Client: My target is an ArnR1-like winged helix-turn-helix domain-containing protein from Methanomicrobiales, possibly just one domain of it.

Target: MNDPGMEEQIFETAIRMQLCGKKTLEMTFSPRRIRVLLPPKRMLASESQVPVSKVTAFLAEMEQKNLIHAEQRGGMWSTEKGNRIIAGLLATKYRKEAAEVLGETVLRDLLKRL

Starting nanobody: QVQLQESGGGLVQAGGSLRLSCAASAALSEFDWVGWYRQAPGKERAAAAAASSDGYTIAADSVKGRFTISRDNAKNTVYLQMNSLKPEDTAVYYCAAILFEEPPYFYWGQGTQVTVSS

Structure prediction before any mutation:
């Protein structure tokens, strides 16, 4: 994979799997922070048709860039910086699917806060 | 009020190339995302390609590998390079600028027609 937007591809795969597949988007909300849960790396690898070792390297690089954060109790979550990429996906490529899952009002509020 | 002005549309043969330009009245760095939407006859407007201020890009699956978005911050201009054009790419192309924190959230250009003949 030699696409310079690999971070967007990981977030895109995560968003597609949730919105188009499961019809859900799993998040936590607090007054100053919203976090979006990423699927496990093996599922990301399978969905994107990329070896698990390569996804692992991309996730490590994304964590180094403060785009995602691995929680002590499990799960890989988006950061504030990563949320800007996710917001772009929800506002552009996956807007229809996001509106179907969240409703237009909730989607608009989410885009303002991400 | 932000103004966006598209140019570069026109008639092109299938397999050909075209470059769209969008000049913004404000610095591109002030927007979270800038990009291009298109509306084909009988269809809803949909995102074709977009770029963030941090350099991340998003493209619709139907145009991946064929369309490239780029920015010239010094000229406040965003470009869409369209290669290997197909009749299915025929649409009105709209420049868009997105600022998530303030209404109206989306700023739109007037649109430029791209027609791809077989």
């Amino acid at each position: 994979m030699n696409d310079p937007g690999m971070e967007e591809q990981i977030f895109e795969t995560a968003i597609r799997m949730q919105l188009c597949g499961k019809k859900t988007l799993e998040m936590t909300f607090s007054p100053r922070r919203i976090r979006v849960l990423l699927p496990p790396k093996r599922m990301l690898a399978s969905e994107s048709q990329v070896p698990v070792s390569k996804v692992t390297a991309f996730l490590a690089e994304m964590e180094q860039k403060n785009l995602i954060h691995a929680e002590q109790r499990g799960g890989m979550w988006s950061t504030e910086k990563g949320n800007r990429i996710i917001a772009g996906l929800l506002a552009t490529k996956y807007r229809k699917e996001a509106a179907e899952v969240l409703g237009e009002t909730v989607l608009r509020d989410l885009l303002k806060r991400l | 009020q932000v103004q966006l002005q598209e140019s570069g549309g026109g008639l092109v043969q299938a397999g050909g190339s075209l470059r769209l330009s969008c000049a913004a009245s404000a610095a591109l760095s002030e927007f979270d995302w800038v990009g291009w939407y298109r509306q084909a006859p009988g269809k809803e407007r949909a995102a074709a390609a977009a770029a963030s201020s941090d350099g991340y890009t998003i493209a619709a699956d139907s145009v991946k590998g064929r369309f490239t978005i780029s920015r010239d911050n010094a000229k406040n201009t965003v470009y869409l390079q369209m290669n290997s054009l197909k009749p299915e790419d025929t649409a009105v192309y709209y420049c868009a600028a997105i600022l998530f924190e303030e209404p109206p959230y989306f700023y739109w250009g007037q649109g430029t027609q791209v027609t791809v003949s077989s």

Where is the site?

Consultant: It spans the target's N-terminal stretch and C-terminal helices, with nearby loops. The structures and binding effects we discuss are computed, not measured. Numbering runs sequentially along each chain, and every change is in the nanobody.

Client: The first candidate is P103D in CDR3. The start has no reliable pose, so the proline's contacts are unknown. True or false: predicted binding changes very little.

Consultant: False; it improves greatly. D103 packs against target R108 and K112 and forms salt bridges with both, so its negative charge probably anchors the loop. This becomes the working design.

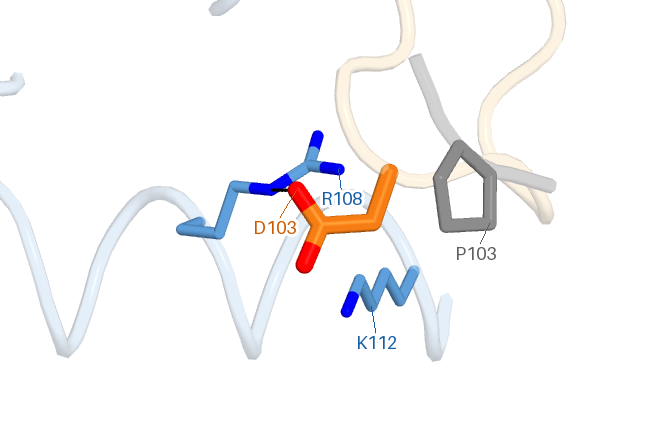
P103D beside target R108 and K112, with the old side chain gray, the new one orange and target residues blue. The close-ups each come from a single predicted structure, whose polar contacts are dashed; some don't hold up in repeat predictions, and the text doesn't count them.

Client: Neighboring P104 only grazes target R108. Is P104V likely to make the binder stickier?

Consultant: No, likely far less sticky. The valine reaches target L111, but binder Y105 loses its packing on target R108 and L111, suggesting the loop shifts. Proline stays.

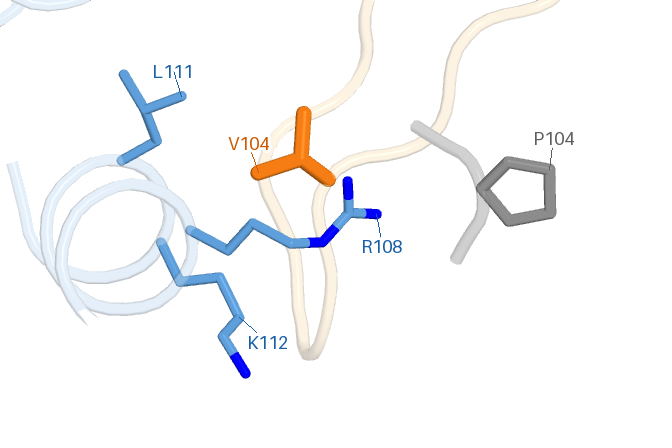
P104V near target R108, L111 and K112, with the old binder laid onto the new pose.

Client: Next is D103P/P104A/Y105E, replacing the aspartate bridging target R108 and K112, that proline, and the tyrosine on target R108 and L111. The predicted consequence?

Consultant: Decline. It is large, and no reliable pose remains. Losing the salt bridges plausibly contributes, though the changes can't be separated.

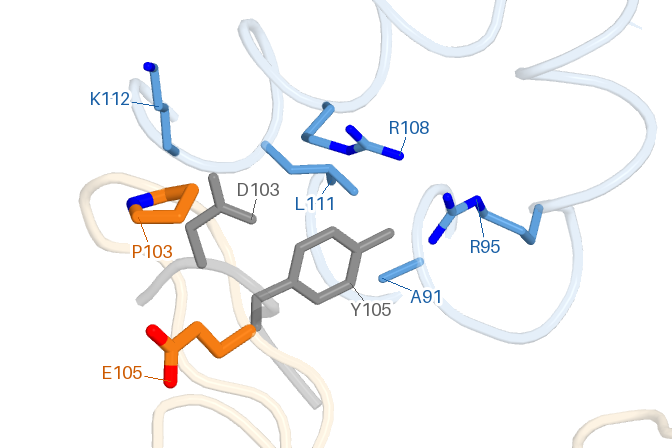
D103P and Y105E near target R95, R108, L111 and K112.

Client: F100 in CDR3 rests on target A87, A91 and L111. Does F100Y improve or worsen predicted binding?

Consultant: It worsens it sharply, leaving the placement uncertain. That patch is nonpolar, so it may have neither room nor a partner for the added hydroxyl.

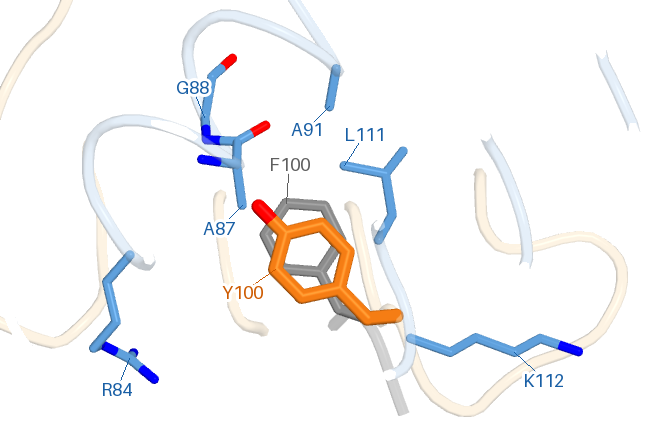
F100Y near target A87, A91 and L111.

Client: I98, also in CDR3, just brushes target A91 and T92. Does I98Y weaken or strengthen modelled binding?

Consultant: It weakens it greatly. Y98 reaches target L111, but binder F100 loses target A91 and binder Y105 loses target L111. The bulky ring seems to displace its neighbors.

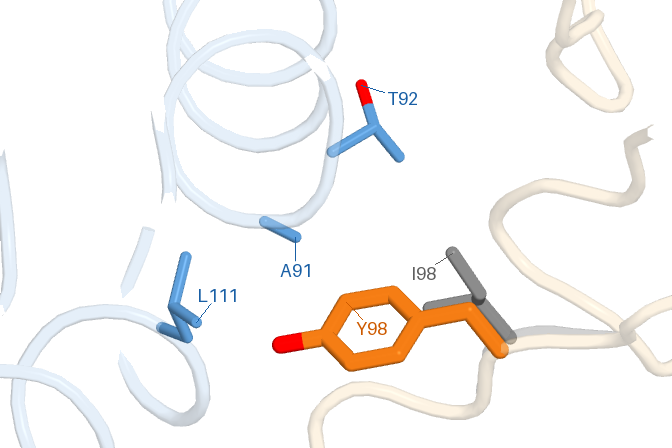
I98Y near target A91, T92 and L111.

Client: In CDR2, D54 forms a salt bridge with target R84, and Y56 lies on target E8 and I85. Is D54N/Y56L/F100G, which also replaces the ring on target A87, A91 and L111, worth synthesizing for tighter binding?

Consultant: No, it probably binds far worse, and the model finds no dependable pose. A charge and two rings vanish together, so blame is hard to assign.

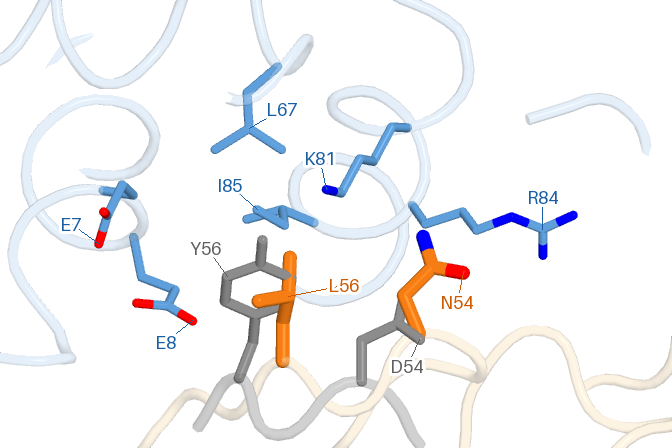
Y56L and D54N near target E8, R84 and I85.

Client: W33 in CDR1 hydrogen-bonds to the backbone of target R84 and packs on target G88. F100 still covers its nonpolar patch. True or false: W33Q/F100M changes predicted binding very little.

Consultant: False; it deteriorates badly, with no settled pose. Flexible side chains may cover this helix's small residues less well than flat rings do.

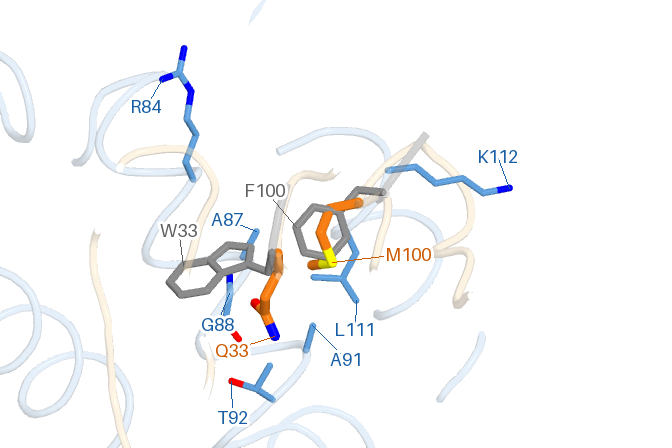
F100M and W33Q near target R84, G88, A91 and L111, with the variant laid onto the earlier pose.

Client: I58 in CDR2 sits on target G88, L89 and K93, Y56 on target E8 and I85, and Y105 on target R108 and L111. Is Y56R/I58H/Y105E likely to be stickier?

Consultant: No, likely much less sticky, and it can't be placed reliably. Charged or polar groups replace three packing side chains, perhaps sacrificing too much nonpolar contact.

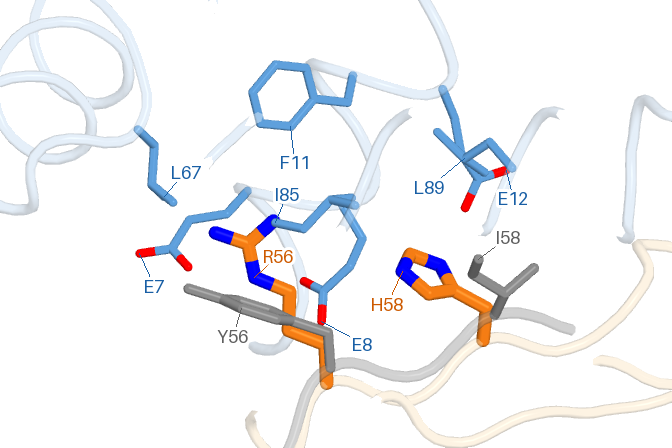
I58H and Y56R near target E8, I85 and L89, with the variant laid onto the earlier pose.

Client: Y56G/F100L/D103P replaces the rings on target I85 and A91 and the aspartate paired with target R108 and K112. A verdict on the prediction?

Consultant: Decline. The drop is steep and the pose unresolved. Restoring proline undoes the earlier gain, which could suffice, so this says little about leucine.

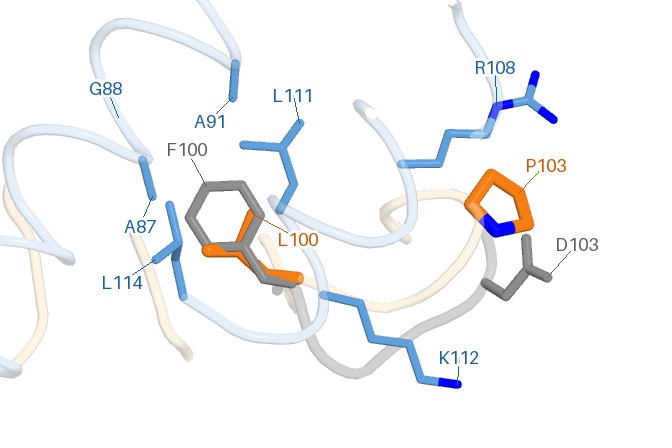
F100L and D103P near target A91, R108, L111 and K112.

Client: Back to P104 and its light touch on target R108. Does P104Y improve or worsen predicted binding?

Consultant: It worsens it greatly. The tyrosine finds no lasting target contact, and the proline may be shaping this version of the loop.

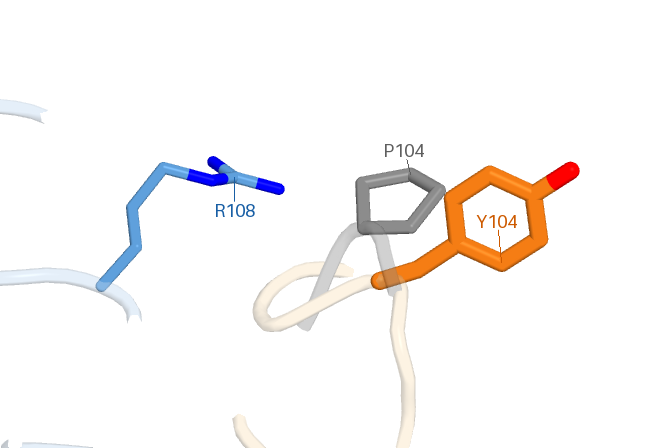
P104Y near target R108.

Client: And does the smaller P104S, at that same glancing contact, weaken or strengthen it?

Consultant: It weakens predicted binding, plainly but less severely. Serine also makes no steady contact, so bulk alone seems not to be the problem. We keep the working design.

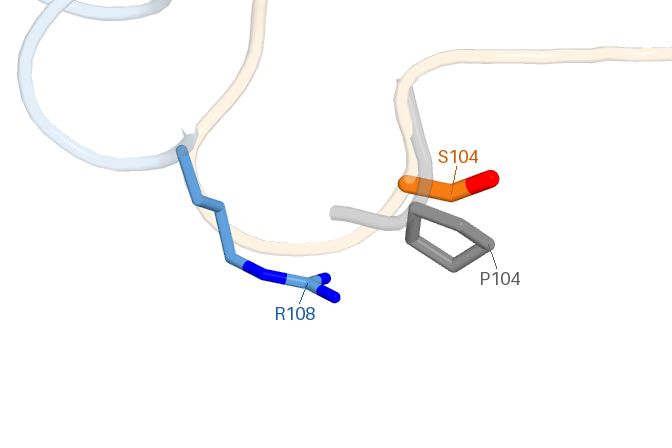
P104S near target R108.

Client: G55 in CDR2 skims target E8, while F100 packs on target A87, A91 and L111. Is G55N/F100P worth synthesizing?

Consultant: No, it probably binds far worse, and no trustworthy pose emerges. Proline removes the ring and restricts the backbone, though losing glycine's flexibility could also matter.

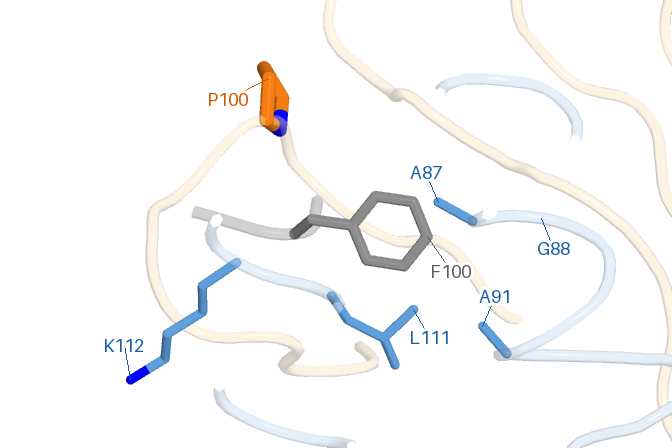
F100P near target A87, A91 and L111, with the variant laid onto the earlier pose.

Client: Y56L/I98L/Y105A alters the tyrosine on target E8 and I85, the isoleucine brushing target A91 and T92, and the tyrosine on target R108 and L111. True or false: predicted binding changes very little.

Consultant: False; it deteriorates greatly, and the placement becomes unreliable. Lost aromatic packing is a plausible cause, but no change is isolated.

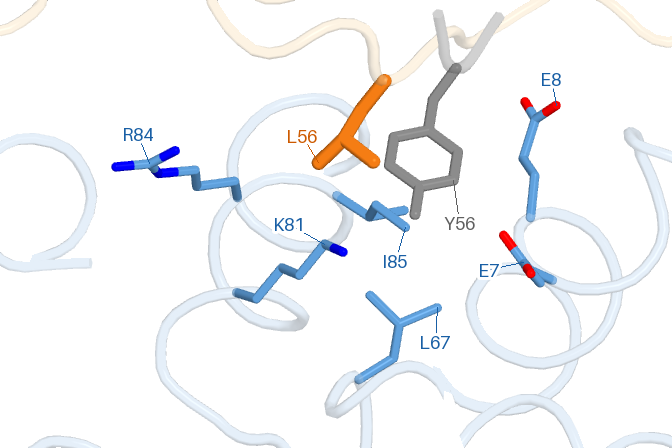
Y56L near target E8 and I85.

Client: D54 pairs with target R84, and Y105 packs on target R108 and L111. Is D54E/Y105D likely to be stickier?

Consultant: Yes, likely stickier. E54 keeps the salt bridge and adds packing on target R84. D105 bridges target R95 and R108, despite lying near the like charge of target E104. Binder A59, G65 and T68 also gain contacts with target P4, D3 and N2, respectively. Acids appear to suit these arginines, though neither change earns sole credit. This is now the working design.

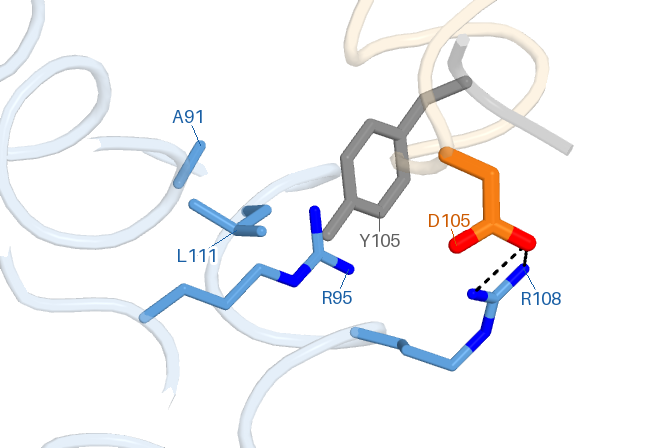
Y105D near target R95, R108 and L111.

Client: Now T57R/L99N/P104V. T57 in CDR2 hydrogen-bonds to the backbone of target N2, and through its own backbone to target E8. L99 has no steady contact. P104 now packs on target R108, L111 and K112, its backbone bonded to target R95. The prediction?

Consultant: Improvement. It is a clear one, and all three carry forward. R57 keeps the E8 bond and packs on target N2 and P4, N99 stays out of contact, and V104 keeps proline's contacts. Binder S53 loses a hydrogen bond to target R84, while binder D105 is no longer close to target E104. The new packing or eased repulsion may help. Valine hurt the earlier prediction, so its effect may depend on the surrounding loop.

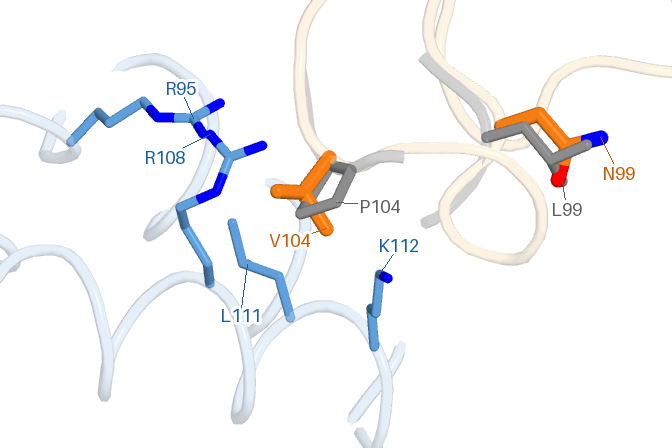
P104V and L99N, with target R95, R108, L111 and K112.

Client: R57 packs on target N2 and P4, A59 touches target P4 and bonds through its backbone to target K93, and F100 holds its nonpolar patch. Does R57K/A59V/F100N improve or worsen predicted binding?

Consultant: It worsens it greatly. K57 trades that packing for a bond to the backbone of target M1, and V59 keeps alanine's contacts, but N100 makes no steady contact. Binder D103 loses its bridge to target R108, and binder V104 its bond to target R95. Removing the ring probably unsettles CDR3, although that change isn't isolated.

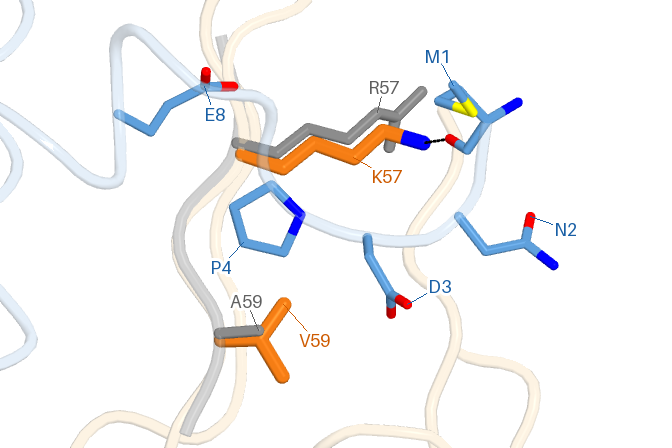
R57K and A59V near target M1, N2, P4 and E8.

Client: Which design is best overall?

Consultant: The one carrying D54E/T57R/L99N/P103D/P104V/Y105D. It is predicted to bind far better than the start, with a confidently modelled interface.

Final nanobody: QVQLQESGGGLVQAGGSLRLSCAASAALSEFDWVGWYRQAPGKERAAAAAASSEGYRIAADSVKGRFTISRDNAKNTVYLQMNSLKPEDTAVYYCAAINFEEDVDFYWGQGTQVTVSS

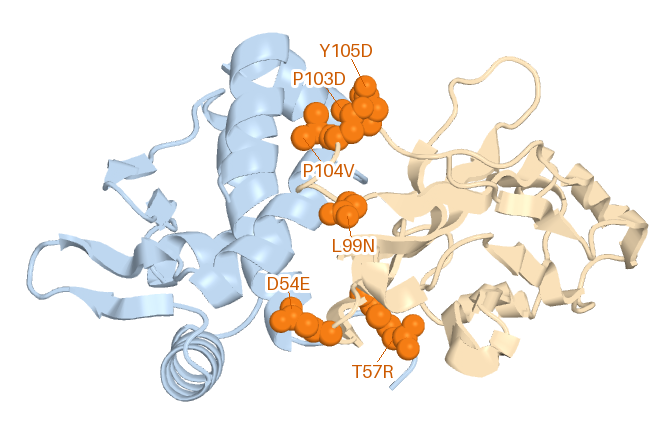
The final complex, with the target pale blue, the binder pale orange and side chains differing from the start as orange spheres.

Client: So what does this target want?

Consultant: The predictions favor nonpolar packing bordered by acids. Binder F100 covers target A87, A91 and L111, while W33, Y56, I58 and F106 pack along the target's stretch from I85 to K93. Binder E54 pairs with target R84, D103 with target R108, and D105 with target R95 and R108. Framework E44 and D61 pair with target K96 and K93, and binder R57 rests on the target's N-terminal loop.

They disfavor tyrosine at binder position 98 and restoring proline at 103. Every candidate replacing F100 or Y56 is predicted to bind far worse, though only F100Y stands alone. Position 104 appears to depend on context, with valine accepted only alongside other changes.